Designing a minibinder against a DNA repair methyltransferase

The target is the methylated-DNA--protein-cysteine methyltransferase of Candidatus Cloacimonadota.

Target sequence: MNINNQVKYQQRGWVQYQNIKLEVETSGDYVQKVHFTSKVYPTINPSPTLKKVCQQLLEYLQGKRKEFTVKIALEGTAFQKKVWEAMQHIPYGETCSYKDIAIAIGNPKAAIAIGQAARKNPVAIIIPCHRVIGANGDLKGYAGRIEIKEWLLNLEKGNKGK

Starting binder sequence: SSLRNFPGFMAWDENGENALKFLSDEELEEIRRRARALQEKYPDDKEKFYEGVAQLFAERFAKKNLANIHFFESEEDLERFLKILLQ

Computed backbone of the complex, before any changes:
């Protein structure tokens, strides 16, 4: 590990569209966190990275963006990272089950653990855990609120063929 | 008002333009009145005051279906914006 004199700076930004509010954290050129929140704040001296991710999140909420080009930095257990990386492969406007993710990571009996990992998703929307649902269509839980999960799924469904 | 022409990043509409231009004079005066009340409530707590003002704009922009990302190039720019707001 090279820790020689480079300290990554961290910034926070807030994005709102309608009733959806997001807090975004960046470190250097990486997005570290995207969380649903109840309040917003001004950001002073935003970095190019923070501007880029906030703009892309806004475009996504408006239905104008389906994919992200920002870099993310994930902190978590090896199992959590496997789950989150598998979720990134779910296409915009599509869903899969927790069992589907379990099979994809080579651990077909892990559906409950995958649900737990999904709820701990550090970078909401960009890692699309909202696209993972119960086999019967049950939304289960979500890091934000289940109403937000439904809103995101309806947004994507409405824009899938465009 | 000169507030609609304030340079820097404030809030964005769908085209990346300053969303303040979509506020009527009546809406902006209501925000000013409430911002003055916040200033009196938090005279020594800048962070509470900044938070309160951001929420005032967030509430209004949500009603107009506008995005709200408040970027300022410096604290001096934010303070200049607030000075104009509170005139």
């Amino acid at each position: 590990m090279n820790i020689n004199n480079q300290v990554k700076y961290q910034q926070r930004g807030w994005v709102q569209y309608q009733n959806i509010k997001l807090e975004v954290e960046t470190s250097g050129d990486y997005v570290q966190k995207v969380h649903f929140t109840s309040k917003v704040y001004p950001t002073i001296n935003p970095s190019p990275t923070l501007k880029k991710v906030c703009q892309q999140l806004l475009e996504y909420l408006q239905g104008k963006r389906k994919e992200f080009t920002v870099k993310i930095a994930l902190e978590g257990t090896a199992f959590q990272k496997k789950v989150w990386e598998a979720m990134q492969h779910i296409p915009y406007g599509e869903t899969c089950s927790y069992k589907d993710i379990a099979i994809a990571i080579g651990n077909p009996k892990a559906a409950i653990a995958i649900g737990q990992a999904a709820r701990k998703n550090p970078v909401a929307i960009i890692i699309p855990c909202h696209r993972v649902i119960g086999a019967n269509g049950d939304l289960k839980g979500y890091a934000g609120r289940i109403e937000i999960k439904e809103w995101l799924l309806n947004l994507e469904k409405g824009n899938k063929g465009k | 008002s000169s507030l609609r022409n304030f340079p820097g990043f404030m809030a964005w509409d769908e085209n990346g333009e300053n969303a303040l231009k979509f506020l009527s004079d009546e809406e902006l005066e209501e925000i000013r009145r409430r911002a003055r009340a916040l200033q009196e409530k938090y005279p020594d707590d800048k962070e509470k005051f900044y938070e309160g003002v951001a929420q005032l704009f967030a509430e209004r922009f949500a009603k107009k279906n506008l995005a709200n990302i408040h970027f300022f190039e410096s604290e001096e720019d934010l303070e200049r914006f607030l000075k104009i707001l509170l005139q």

Every structure described here, and every rise, fall or lack of change in binding, is a computed estimate rather than a measurement.

1. What does Phe9Glu + Ala62Tyr do to the starting binder? Predicted affinity decreases, so the starting design remains the running best. Tyr62, on the binder's second helix, rests against target Gln18 and Asn19, where alanine only grazed Gln16 and Gln18. Loop position 9 has no lasting target contact in either form, while binder Phe71 loses touch with target Leu50. Either substitution could be responsible.

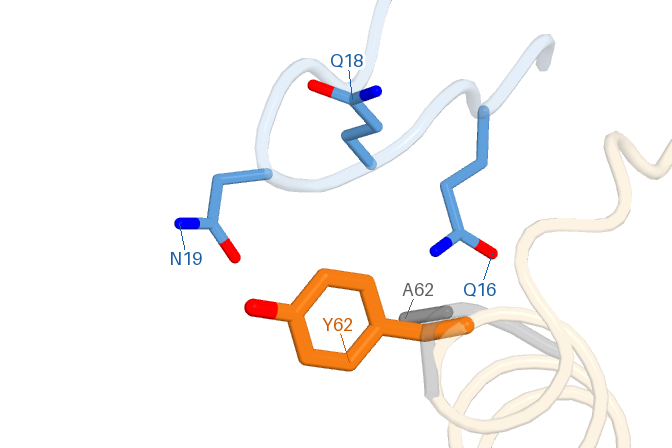
Ala62Tyr, with the old side chain in gray, the new one in orange, and target Gln16, Gln18 and Asn19 in blue. The close-ups each come from a single predicted structure, whose polar contacts are dashed; the text counts only contacts that most of the models share.

2. How does the binder fare with Glu14Gly + Ala54Gly? The pair is predicted to diminish binding and is dropped. Binder position 14 loses its backbone hydrogen bond to target Lys64, and position 54 gives up most of its packing against target Val40 and Tyr41. Binder Ala67 gains contact with target Gln62, apparently too little compensation. Glycine's flexibility may also loosen the loop and helix involved.

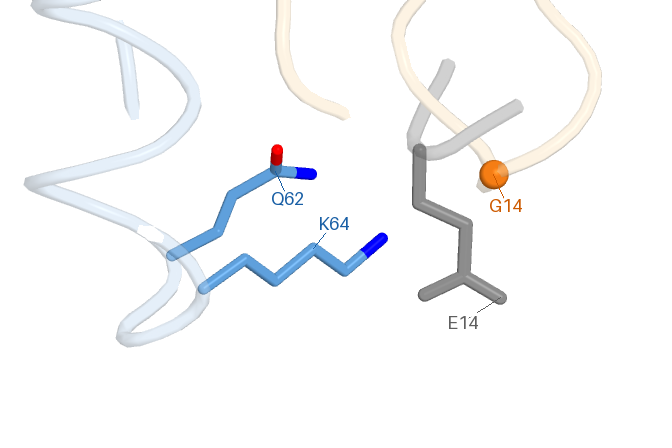
Glu14Gly beside target Gln62 and Lys64.

3. What about Ala54Met on its own? It is predicted to be tolerated, with no real gain, and the running best keeps alanine. The longer side chain lies against target Pro42 instead of Val40 and Tyr41, perhaps exchanging one hydrophobic contact for another of similar worth.

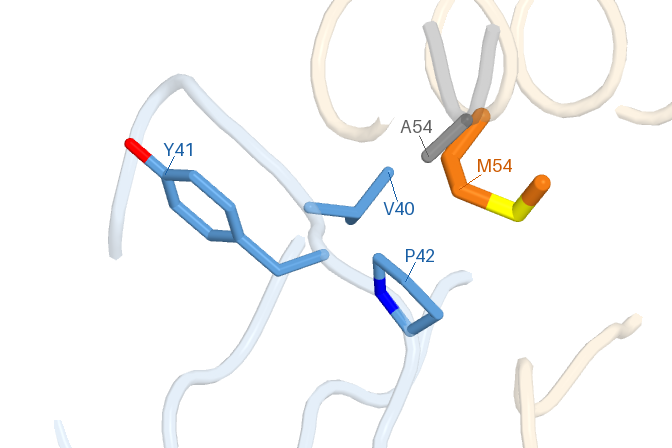
Ala54Met with target Val40, Tyr41 and Pro42.

4. What follows from two tryptophans, Asn65Trp + Phe72Trp? Predicted affinity decreases sharply, and neither is kept. In the running best, Asn65 hydrogen-bonds to target Gln18, while Phe72 sits against target Pro42 and pairs its backbone with Thr43 and Asn45. The mutant cannot be placed reliably on the target, so its contacts are unknown. The bulky rings may not fit at one or both loop sites.

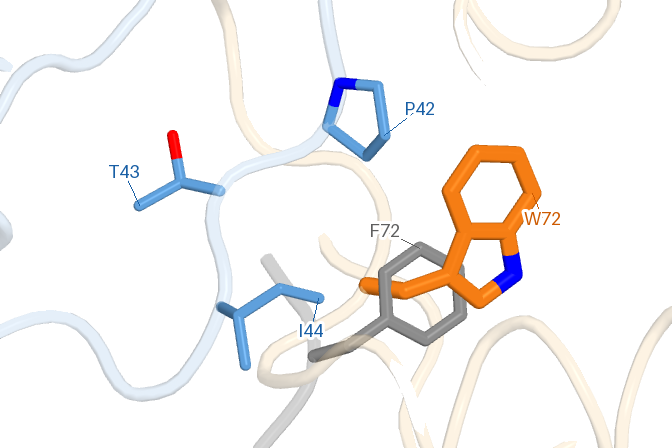
Phe72Trp laid onto the earlier design's pose, near target Pro42, Thr43 and Ile44.

5. Does Asn68Leu + Phe72Leu change binding? The predicted effect is negative, and the mutant is set aside. Both leucines preserve the backbone hydrogen bonds and still touch target Gln16 and Pro42, respectively. Around them, binder Ile69 loses target Val15, while binder Ala67 and His70 pick up target Gln62 and Tyr41. Intact backbone pairing seems insufficient to preserve the fit, though the cost cannot be assigned to either leucine.

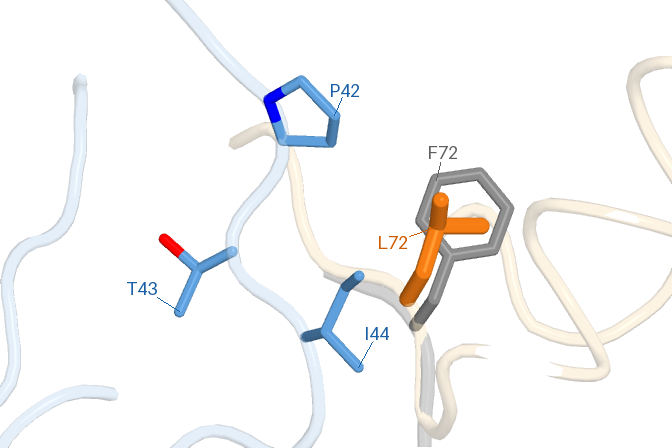
Phe72Leu next to target Pro42, Thr43 and Ile44.

6. Where does Phe9Gln + Asn68Gln lead? Predicted affinity is essentially unchanged, so the running best stands. Gln68 keeps asparagine's backbone pairing and packing with target Gln16, as might be expected of a similar amide, and binder position 9 still makes no consistent contact. A new hydrogen bond from binder Gln55 to target Lys21 brings no evident benefit.

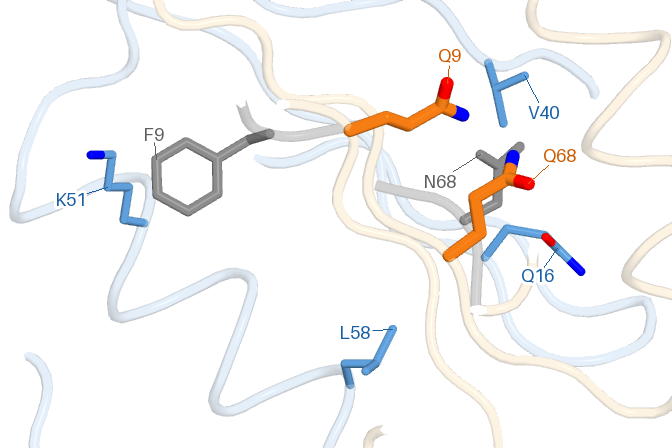
Phe9Gln + Asn68Gln with target Gln16, Val40, Lys51 and Leu58.

7. Does the hydroxyl added by Phe9Tyr matter? Its predicted effect is neutral, and it is not carried forward. Neither ring steadily engages the target, which probably explains the indifference. Elsewhere, binder Glu75 comes to rest on target Ile44, and binder Asn68 loses its packing against target Gln16.

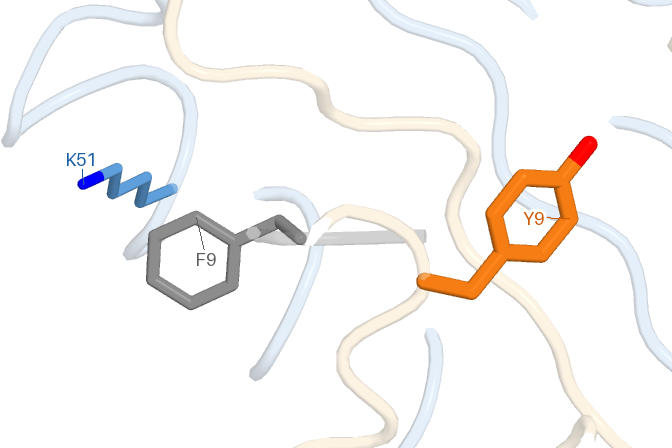
Phe9Tyr shown with target Lys51.

8. What happens with His70Phe? Predicted affinity increases, and this mutant becomes the running best. Like histidine, Phe70 touches target Pro42 and bonds to the backbone of Thr43, but it also reaches Val40. A less polar ring plausibly suits this hydrophobic stretch of target loop. Binder Tyr50 also gains contact with target Tyr41, and binder Gln55 hydrogen-bonds to target Lys21.

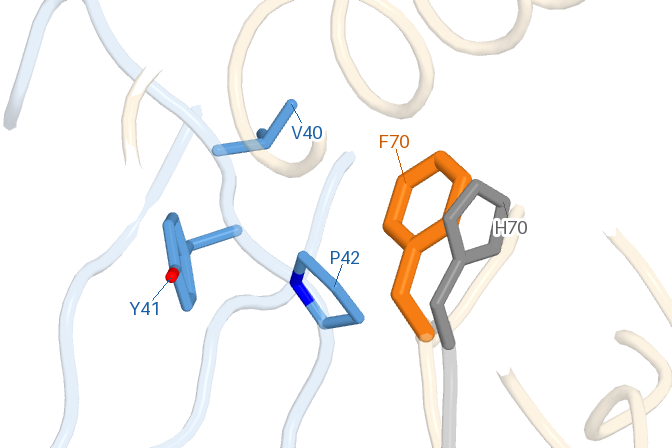
His70Phe alongside target Val40, Tyr41 and Pro42.

9. With Phe70 in place, what does Ala54Glu + Gln55Met do? It is predicted to be severely damaging and is discarded. Glu54 still lies against target Val40 and Tyr41, but Met55 loses the hydrogen bond to target Lys21 and finds no stable partner. Binder Tyr50 and Leu78 lose target Tyr41 and Pro42, respectively. A charge against a hydrophobic surface, the missing polar bond, or both could account for the drop.

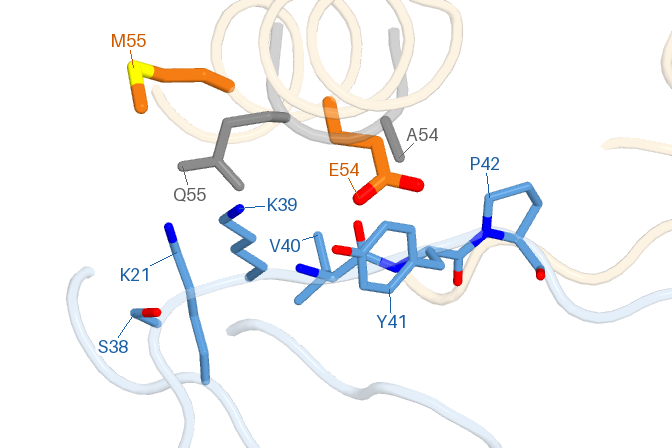
Ala54Glu + Gln55Met near target Lys21 and the stretch from Ser38 to Pro42.

10. How is Ala62Leu received? It is predicted to diminish binding, so alanine stays. Leucine contacts target Gln18 just as alanine does, leaving the result unexplained by contacts. One possibility is that a larger nonpolar group is a poor neighbor for this polar target loop.

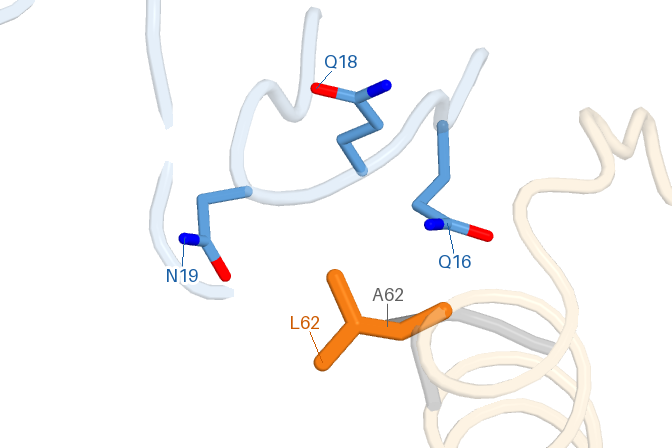
Ala62Leu facing target Gln16, Gln18 and Asn19.

11. What is the effect of the charge introduced by Asn68Lys? The predicted effect is strongly negative, and the running best is retained. Backbone pairing with target Gln16 survives, but the second helix changes its contacts. Binder Glu47 and Tyr50 lose target Tyr41, binder Gln55 switches from target Lys21 to the Val40 backbone, and binder Ala58 gains a backbone bond to target Gln16. Further along, binder Glu75 meets target Ile44. Lysine's length or charge may disturb the fit, although these shifts do not readily explain so large a loss.

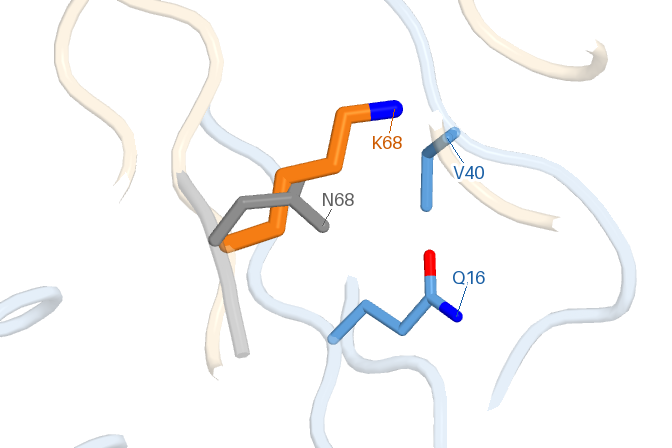
Asn68Lys with target Gln16 and Val40.

12. Does Lys46Arg make a difference? Predicted affinity holds about level, and lysine stays. This helix position only brushes target Tyr41 as lysine and has no persistent contact as arginine, so it appears peripheral. Target Tyr41 gains a hydrogen bond from binder Glu51 while losing contact with binder Glu47 and Tyr50.

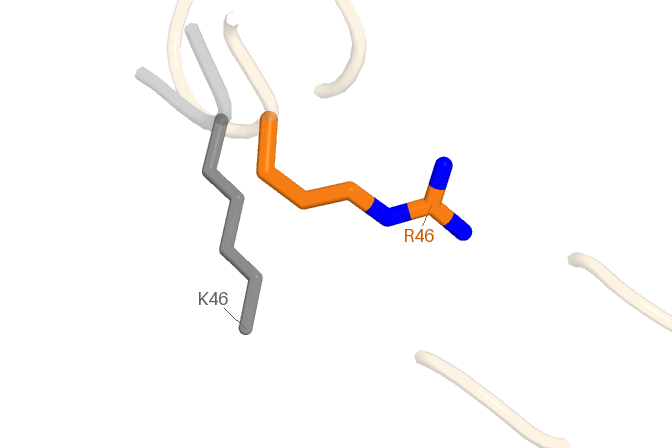
Lys46Arg, with no target residue near enough to be drawn.

13. How does Ala62Lys compare with the running best? It is predicted to be tolerated but offers no advantage and is not adopted. Lys62 maintains contact with target Gln18 and adds a hydrogen bond to Asn19. Its charged tip may suit these amides better than leucine does, suggesting that size alone was not leucine's problem.

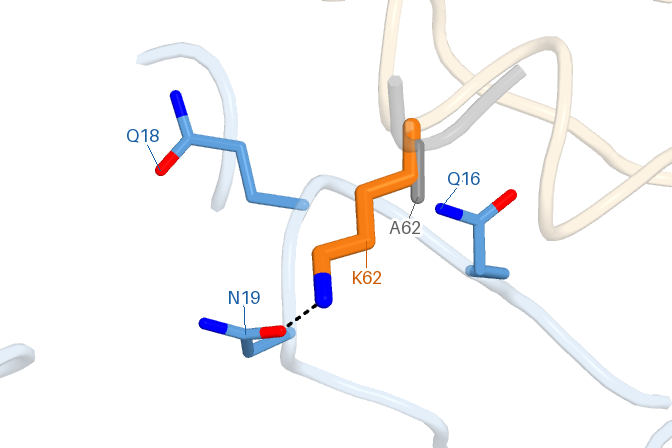
Ala62Lys beside target Gln16, Gln18 and Asn19.

14. What comes of Phe71Met? The predicted effect is neutral, and phenylalanine remains. Methionine retains the ring's contacts with target Thr43, Pro46, Lys51 and Cys54, missing only Leu50. Meanwhile, binder Ala54 gains target Pro42 and binder Glu47 loses target Tyr41. A flexible hydrophobic chain seems able to fill this site between target loop and helix about as well as a ring.

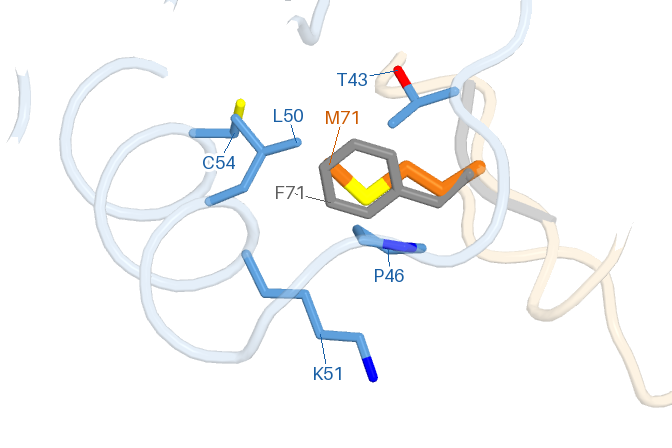
Phe71Met among target Thr43, Pro46, Leu50, Lys51 and Cys54.

15. What does removing a charge with Glu73Ala do? Predicted affinity hardly moves, leaving the running best as it is. The salt bridge to target Lys51 disappears, and alanine merely skims target Ile44 and Asn45. Surface salt bridges often contribute little because water competes for both charges, which may be the case here.

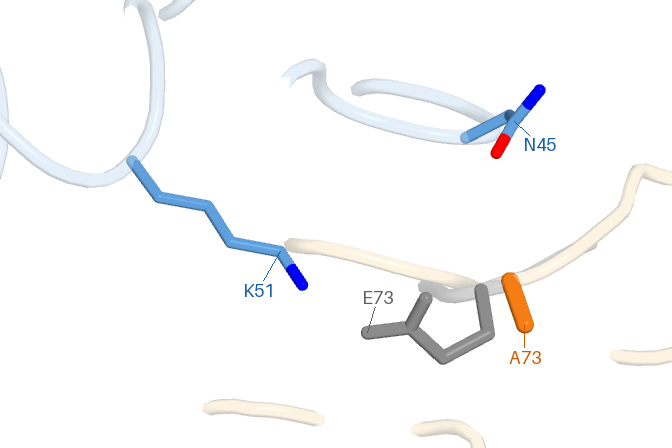
Glu73Ala near target Asn45 and Lys51.

16. How does the interface respond to Ala58His? The substitution is predicted to be damaging and is left behind. Histidine keeps alanine's contact with target Gln16, hydrogen-bonds to it and reaches target Lys21. At target Tyr41, packing by binder Tyr50 gives way to a hydrogen bond from binder Glu51. Despite the added contacts, the ring may crowd the helix against the target strands.

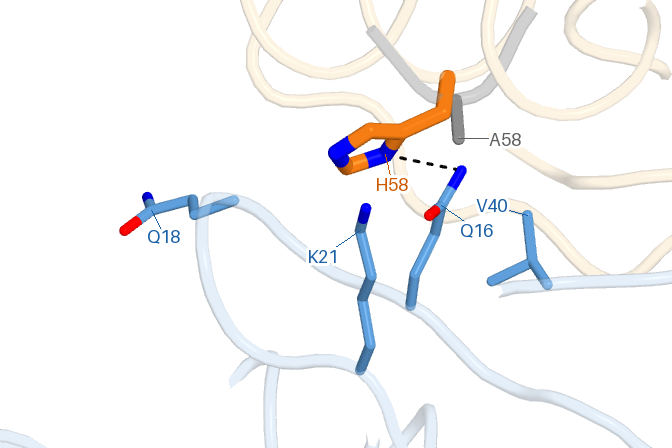
Ala58His with target Gln16, Gln18, Lys21 and Val40.

17. What results from Gln55Asn + Asn68Gly? The pair is predicted to boost binding and joins Phe70 in the new running best. The shorter Asn55 leaves target Lys21, settles against Lys39 and Val40, and hydrogen-bonds to the Val40 backbone. Gly68 keeps its backbone pairing with target Gln16, which gains further bonds from the backbones of binder Gly68 and Leu66. Target Tyr41 trades contact with binder Glu47 and Tyr50 for a hydrogen bond from binder Glu51. Glycine may clear room for target Gln16, but neither substitution is tested alone.

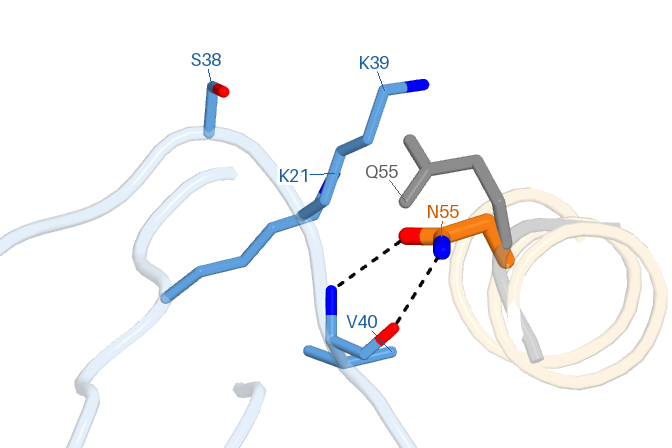
Gln55Asn next to target Lys21, Ser38, Lys39 and Val40.

18. What does Ala62Pro do in this background? Predicted affinity decreases, and alanine is kept. Proline touches target Asn19 as well as Gln18, and binder Phe61 gains target Gln16 and Gln18. However, binder Ala54 loses target Val40 and Tyr41, and binder Ala58 swaps packing against target Gln16 for a backbone bond. Proline lacks the amide hydrogen a helix relies on, so it may distort this binding surface.

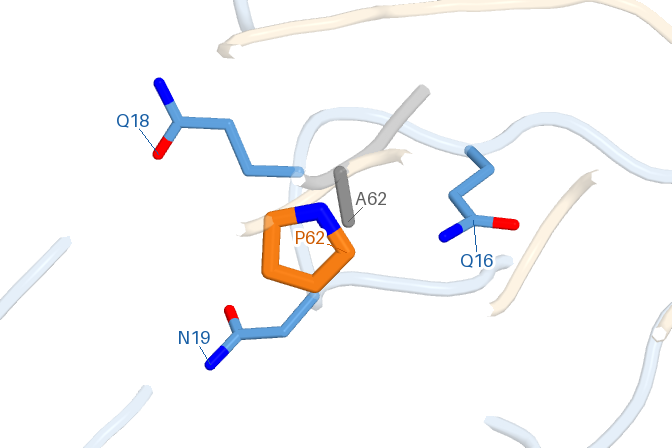
Ala62Pro facing target Gln16, Gln18 and Asn19.

The best design overall is mutant 17, which carries Gln55Asn + Asn68Gly + His70Phe. Its predicted affinity is far higher than that of the starting binder, and its interface is modelled with confidence.

Final binder sequence: SSLRNFPGFMAWDENGENALKFLSDEELEEIRRRARALQEKYPDDKEKFYEGVANLFAERFAKKNLAGIFFFESEEDLERFLKILLQ

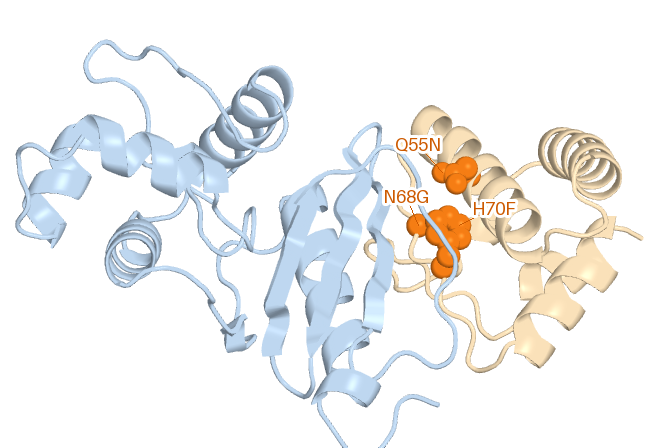
The whole final complex, with the target in pale blue, the binder in pale orange and the side chains that differ from the start as orange spheres.

What does this target want from a binder? The predictions favor a loop that combines backbone pairing with hydrophobic side chains. Binder Gly68 pairs with target Gln16, while binder Phe70 and Phe72 pair along target Thr43 to Asn45 and cover Pro42. Phenylalanine at position 70, which also reaches target Val40, is the one gain traced to a single substitution. Binder Trp12, Ala67 and Ile69 meet target Leu58, though none is varied. Position 71 accepts phenylalanine or methionine, and the salt bridge at 73 appears dispensable.

On the binder's second helix, the predictions favor alanine at 58, alanine or methionine at 54, and alanine or lysine at 62. They also favor the short amide of Asn55, bonded to the target backbone, in combination with Gly68. They argue against lysine at 68, histidine at 58, and leucine or proline at 62, and strongly against the pairs Ala54Glu + Gln55Met and Asn65Trp + Phe72Trp. Extra contacts alone do not raise predicted affinity: the favored binder puts hydrophobic rings on the target's Val40 and Pro42 and keeps side chains small around its Gln16.